Editing a nanobody against a DUF86 domain-containing protein

The surface this nanobody covers is mostly helical, with a short stretch of loop, and belongs to a DUF86 domain-containing protein from Sphingomonadaceae. Nothing here is measured: the structures and binding outcomes are all computed predictions.

Target sequence: MSSSREQHRLLDIVENCDAIAIYIDGLDYARFAADRKTIDASERCLQRITEAVIKIGKDRMGAIAPSIPADAIRGLGNMLRHHYDALDLRIIFATMTDILPVLRAACVAALKDLP

Starting nanobody: QVQLVESGGALVQPGGSLRLSCAASGFTSRFPLTRWYRQAPGKEREWVAAIVKYEGEQTYEDSVKGRFTISRDDARNTVYLQMNSLKPEDTAVYYCAALGVLELLTANLDEPLMHWGQGTQVTVSS

The predicted pose of the binder on its target:
């Protein structure tokens, strides 16, 4: 992938992490789970994040964010497409609160290293 | 480093009861889910019961519903599995896992991010 295309993918990840942070600001799980509009908006952002990570590729993402295994992002993508129950929604919320801040910081750092 | 130690496994007659314990030590990170798994000889490890940290919501595999109860004691950092009406097909090594988000995201993949201890042996035999 060219550095220009990688830059666009990294910016997509950061932008969608920031949108999710706004959407869920101040929400606990119970309030998030009761808000269908916020759920739908957050899941759309997560789909864009997973697509961008996949397009950057496993080896490059392993260098950018070594603490986030590629299989975890693939599992998130599968969960968003194929299964949706109460347990899945808890996992999605925890991904947004616990994983996305780490991914965002790694992508910001990688953007600073591009020419 | 987190260590999970399973205990309470024993030999018991059919219809008997056991209580398994899963004690965590050195744990400082947050995890939303604790699960019990079991592995019978020659079979793949299977999920048995789970408890969600926040609301204490419990879920069970169909073959153990009504017989097994999962619970947690946050003060002791311990999760329990109460097993009643035990049957020979419950014979297995039982494992607990404290699942963070990364482990949960991979749980349904071919190669999940799971680390297993030695477990505790439950044998149900006449």
């Amino acid at each position: 992938m060219s550095s220009s295309r990688e830059q666009h993918r990294l910016l997509d990840i950061v932008e969608n992490c920031d949108a999710i942070a706004i959407y869920i600001d101040g929400l606990d799980y119970a309030r998030f789970a009761a808000d269908r509009k916020t759920i739908d908006a957050s899941e759309r952002c997560l789909q864009r994040i997973t697509e961008a990570v996949i397009k950057i590729g496993k080896d490059r993402m392993g260098a950018i964010a070594p603490s986030i295994p590629a299989d975890a992002i693939r599992g998130l993508g599968n969960m968003l497409r194929h299964h949706y129950d109460a347990l899945d929604l808890r996992i999605i919320f925890a991904t947004m609160t616990d994983i996305l801040p780490v991914l965002r910081a790694a992508c910001v750092a990688a953007l600073k290293d591009l020419p | 480093q987190v260590q999970l130690v399973e205990s309470g496994g024993a030999l018991v007659q059919p219809g008997g009861s056991l209580r398994l314990s899963c004690a965590a030590s050195g744990f400082t990170s947050r995890f939303p889910l604790t699960r019990w798994y079991r592995q019978a000889p020659g079979k793949e490890r299977e999920w048995v019961a789970a408890i969600v940290k926040y609301e204490g919501e419990q879920t069970y595999e169909d073959s153990v519903k009504g017989r097994f109860t999962i619970s947690r004691d946050d003060a002791r950092n311990t999760v329990y599995l109460q097993m009643n009406s035990l049957k020979p097909e419950d014979t297995a090594v039982y494992y607990c896992a404290a699942l963070g988000v990364l482990e949960l995201l991979t749980a349904n993949l071919d190669e999940p991010l799971m680390h297993w201890g030695q477990g505790t042996q439950v044998t149900v035999s006449s």

Numbering runs sequentially along each chain, without an antibody scheme. Each mutant is made from the best design so far, the baseline, and compared with it.

The first mutant is V52→S + E55→D + T106→A + L109→G, which shortens side chains in the binding loops CDR2 and CDR3. The starting nanobody has no reliable placement on the target, so the old residues have no assignable contacts. Predicted binding after these edits is about the same. The placement stays uncertain, and the baseline is kept.

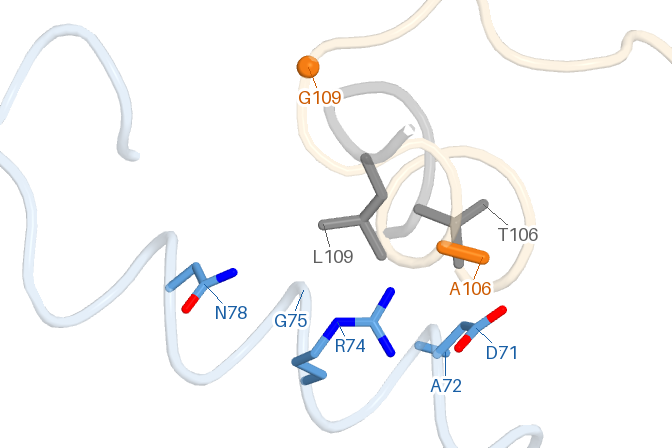
T106→A and L109→G near target D71, A72, R74, G75 and N78, with old side chains gray, new ones orange and target residues blue. Dashes in these pictures mark polar contacts in a single prediction; the discussion ignores those that don't recur across predictions.

V52→Y + L102→H + L105→W + T106→F puts aromatic rings into the same loops, again at positions without known partners. Introducing these edits is predicted to impair binding. No dependable complex emerges to explain why, and they are dropped.

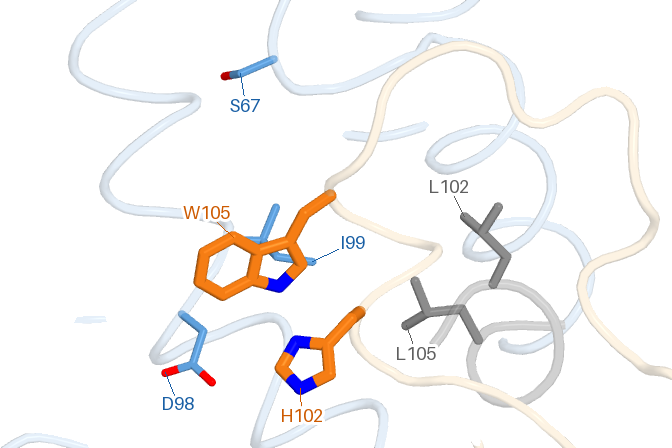
L105→W and L102→H with target S67, D98 and I99.

V52→T + E55→D + V101→P + L109→Y combines modest CDR2 changes with a proline and a tyrosine in CDR3, still with no old contacts to go on. The modelled interaction suffers. This mutant cannot be placed reliably either, so the cause is unclear and the baseline stands.

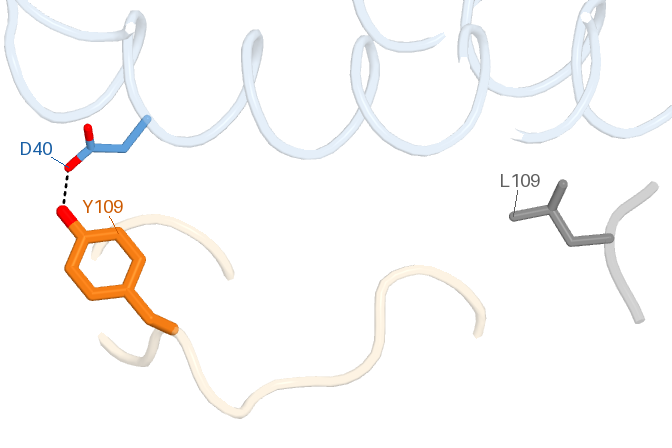
L109→Y with target D40.

L33→Y + V101→L + L109→N + E111→I changes CDR1 and CDR3 residues whose partners are likewise unknown. The edits render the nanobody less sticky toward the target in the prediction. They yield no contacts to interpret and are discarded.

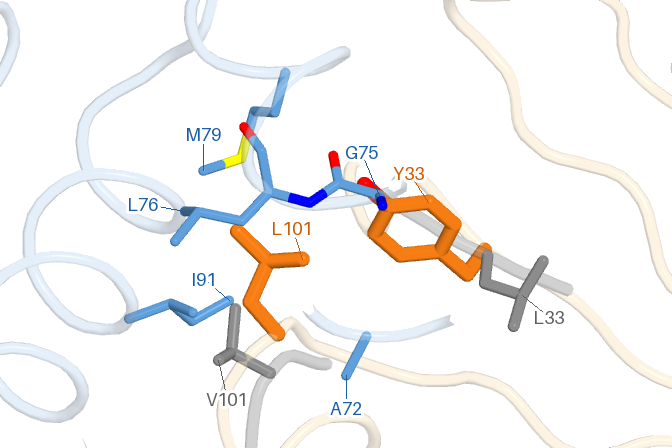
V101→L and L33→Y with target A72, G75, L76, M79 and I91.

P32→L replaces a CDR1 proline that has no established contact. The computed interface is plausibly more stable, and this becomes the baseline. The nanobody now takes a well-defined position, with its L32 against target I91 and A94. Leucine probably supplies useful hydrophobic surface, though releasing proline's backbone constraint may also let the loop settle.

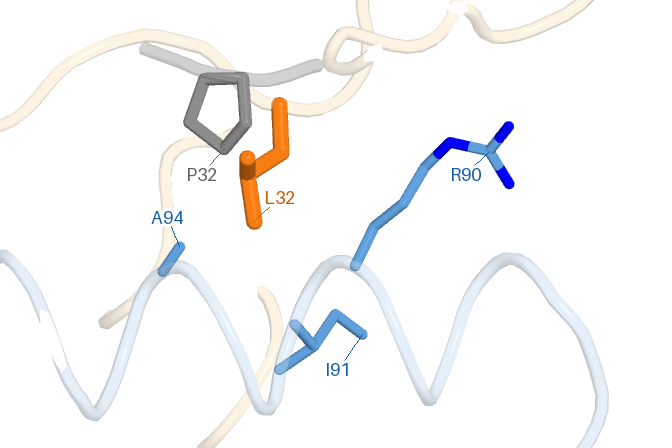
P32→L with target R90, I91 and A94.

L32→P + Y54→F + E57→V + T106→I spans all three loops. In the baseline, L32 meets target I91 and A94, while Y54 lies against target Y29, R90, F93 and A94 and has a backbone hydrogen bond with that arginine. E57 has no steady partner, and T106 touches target D71 and A72. Predicted binding is far weaker. The defined placement disappears and the mutant is dropped. Restoring proline is the natural suspect, given what removing it does alone, but the other edits could contribute.

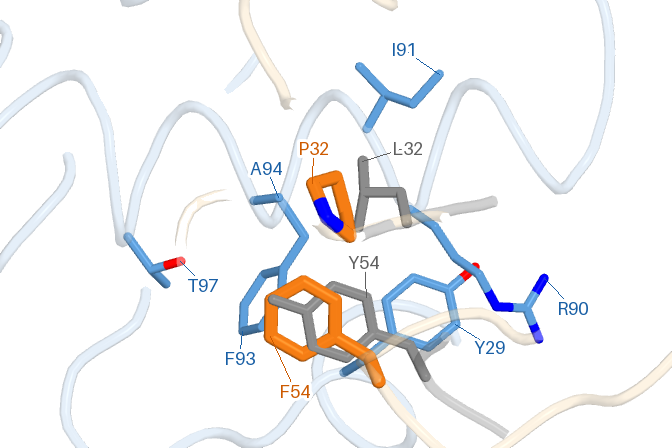
Y54→F and L32→P with target Y29, R90, I91, F93 and A94.

L105→W enlarges a CDR3 leucine nestled among target A72, L76 and I91. In this binder, the edit is predicted to impair binding severely. No reliable complex remains, plausibly because the indole is too large for the space. Leucine stays.

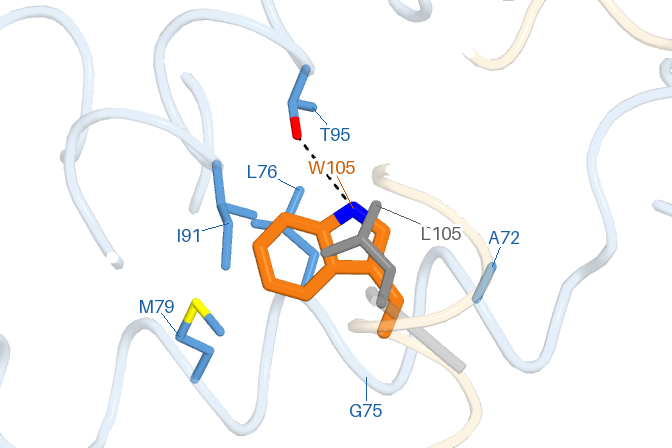
L105→W with target A72, L76, M79 and I91.

In S29→R + K53→E + Y54→R + T106→S, the old S29 has no consistent contact and K53 only grazes target R90. Y54 covers the patch around target Y29 and F93, and T106 meets target D71 and A72. The computed interaction suffers badly. The placement becomes uncertain and the edits are rejected. Swapping an aromatic ring for a positive charge beside target R90 could be costly, as could an acid near target D98, but neither is tested alone.

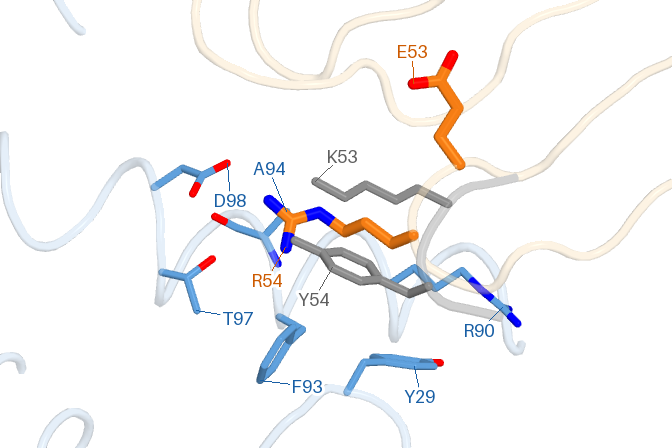
Y54→R and K53→E with target Y29, R90, F93 and D98.

E55→V changes a CDR2 glutamate that only brushes target A30 and R90. The edit leaves the modelled nanobody far less sticky. It has no trustworthy placement and is set aside. Such faint contacts do not explain so large a loss; perhaps this part of the loop needs an acidic or polar residue.

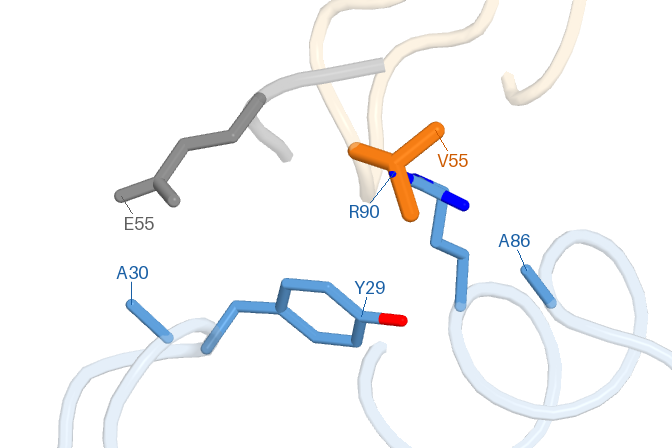
E55→V with target Y29, A30, A86 and R90.

L105→F puts a smaller aromatic ring in place of the leucine touching target A72, L76 and I91. The predicted interface is much less stable. The defined complex is lost, so leucine is retained. Since phenylalanine and tryptophan are both hydrophobic, size and shape probably matter at this site.

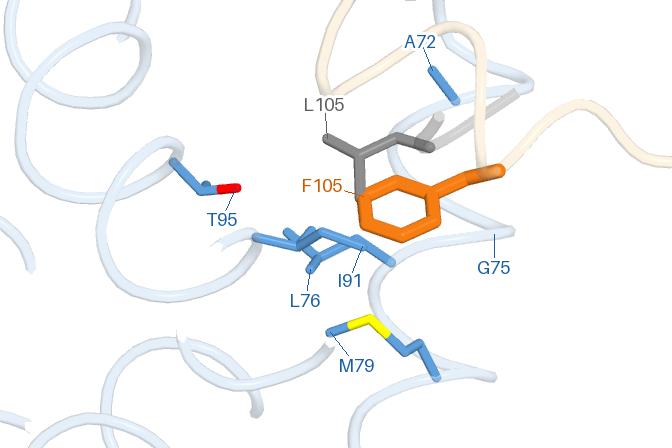
L105→F with target A72, L76, M79 and I91.

R30→S + E55→D + T106→I + L109→Y replaces an arginine that forms a salt bridge with target D98. E55 skims target A30 and R90, T106 contacts target D71 and A72, and L109 has no regular partner. Together these edits are predicted to improve binding, and all enter the baseline.

S30 now hydrogen-bonds to target D98, including through the backbone, and D55 gains a backbone hydrogen bond with target R90. I106 adds target P69 to the old contacts, while Y109 hydrogen-bonds to target D88 and leans on target I91. Broader coverage may explain the gain, though no edit can take the credit alone.

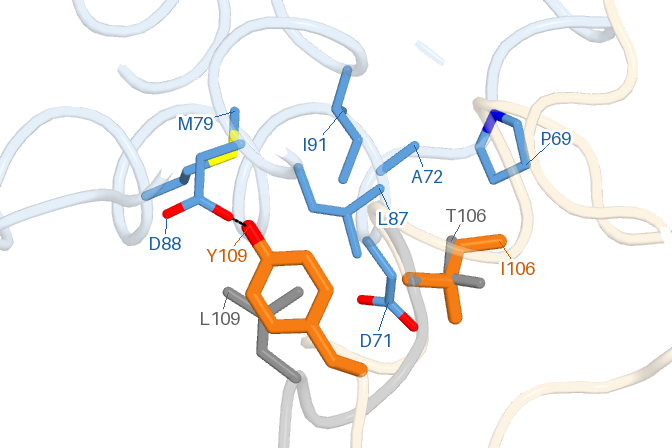
L109→Y and T106→I with target P69, D71, A72, D88 and I91.

T28→H + D55→Y + L102→D + Y109→F alters a threonine lightly touching target D98, the aspartate bonded to target R90, a leucine against target P69 and I99, and the tyrosine at target D88 and I91. The predicted interaction suffers greatly. No dependable contacts survive, and the baseline is unchanged. Possible causes include a charge on a hydrophobic patch at position 102, the lost acid at 55 and the missing hydroxyl at 109.

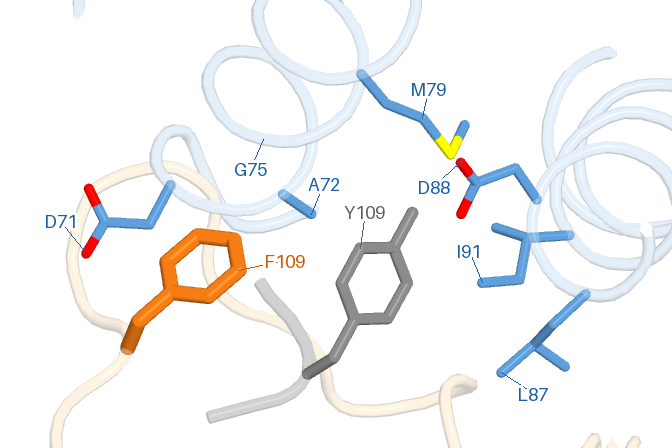
Y109→F with target M79, L87, D88 and I91.

T28→L changes just that CDR1 threonine at the fringe of target D98. The edit makes the nanobody stickier in the prediction and is carried forward. L28 now rests against target D98, binder F27 gains contact with target S67 and V102, and binder N108 hydrogen-bonds to target N78. Binder S30 loses its hydrogen bonds to target D98, so the benefit seems to involve a wider resettling of the loops.

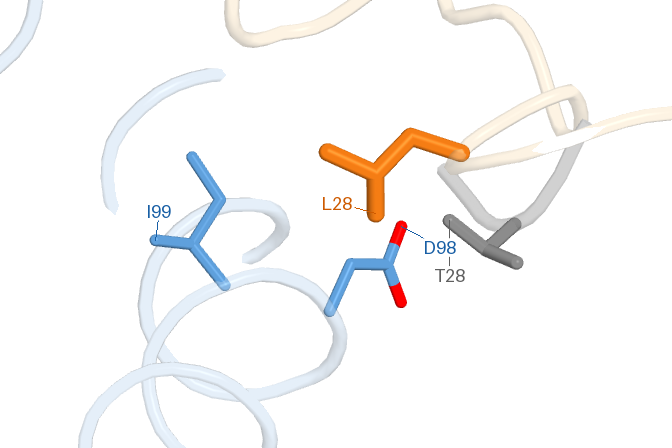
T28→L with target D98 and I99.

In L33→E + V52→T + K53→R + Y54→F, the old L33 has no steady contact and V52 grazes target R90. K53 and Y54 have backbone hydrogen bonds with that arginine, and Y54 also lies against target Y29, R90 and F93. Predicted binding after these edits is stronger, making this the baseline.

R53 forms a salt bridge with target D98, and F54 keeps the ring's contacts while adding target A94, although the backbone bonds from both positions are gone. E33 and T52 engage no more than their predecessors. Binder L28 shifts from target D98 to S67 and V102, binder S30 regains a hydrogen bond to target D98, and binder L32 loses target A94. The new charge pair is an appealing explanation, but it is not isolated.

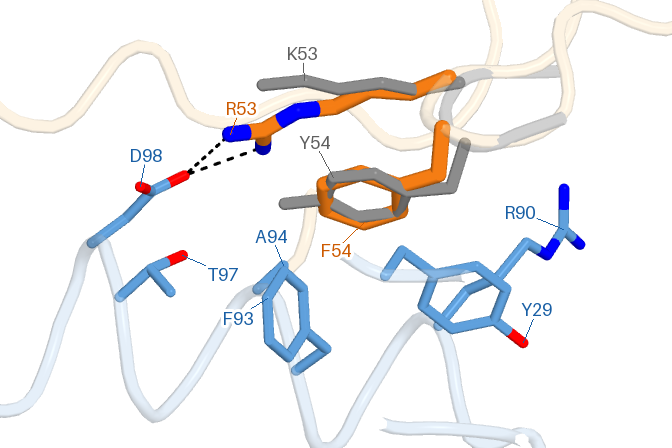
Y54→F and K53→R with target Y29, R90, F93, A94 and D98.

F31→M replaces a CDR1 ring with no persistent target contact. The edit has essentially no effect on predicted binding and is not kept. M31 finds no steady partner either. Binder L28 moves back to target D98 and binder S30 loses its hydrogen bond, while binder L32 and N108 pick up target A94 and G75 respectively. These shifts may simply cancel.

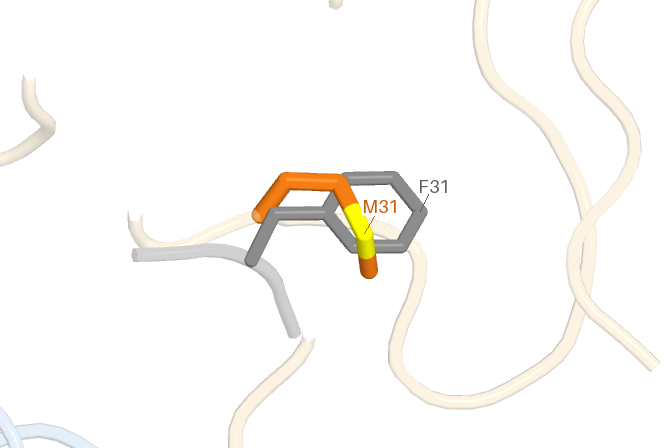
F31→M, with no target residue close enough to draw.

I106→E puts an acid in place of the CDR3 isoleucine touching target P69, D71 and A72. The computed interface is plausibly about as stable as before, and isoleucine stays. E106 touches the same residues, and binder L28 gains target I99. Perhaps glutamate's carbon stem preserves the packing while its charge points into solvent.

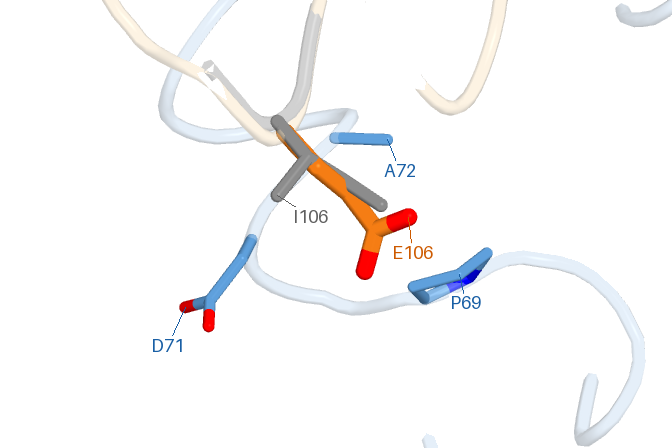
I106→E with target P69, D71 and A72.

The best design overall carries T28→L + R30→S + P32→L + L33→E + V52→T + K53→R + Y54→F + E55→D + T106→I + L109→Y. It is predicted to bind far better than the start, with a confidently modelled interface.

Final nanobody: QVQLVESGGALVQPGGSLRLSCAASGFLSSFLETRWYRQAPGKEREWVAAITRFDGEQTYEDSVKGRFTISRDDARNTVYLQMNSLKPEDTAVYYCAALGVLELLIANYDEPLMHWGQGTQVTVSS

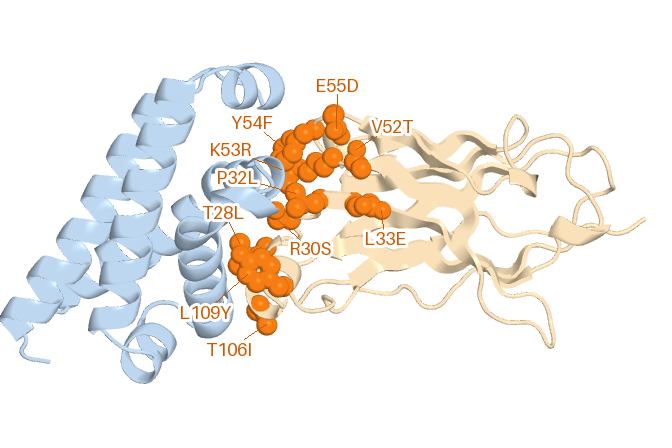
The whole final complex, with the target pale blue, the binder pale orange and side chains that differ from the start as orange spheres.

Against this target, the predictions favor closely fitted hydrophobic contacts from all three loops. Leucine has the clearest support at binder position 32, against target R90 and I91, and at 105, among target A72, L76, M79 and I91. Binder L28, also supported by a lone edit, joins F27 over target S67 and V102. An uncharged aromatic ring at binder 54 suits target Y29, R90, F93 and A94, while binder L102 covers target P69 and I99 and binder L104 meets target I91.

The favored polar contacts are from binder R53 and S30 to target D98, and from binder N108 to target N78, though their separate contributions are unknown. An acid at binder 55 looks worth keeping despite its absence from the final contacts, whereas position 31 tolerates methionine and 106 tolerates glutamate. The predictions argue against proline at binder 32, aromatic bulk at 105 and valine at 55. More tentatively, since those edits come in groups, they also disfavor arginine at 54 and aspartate at 102.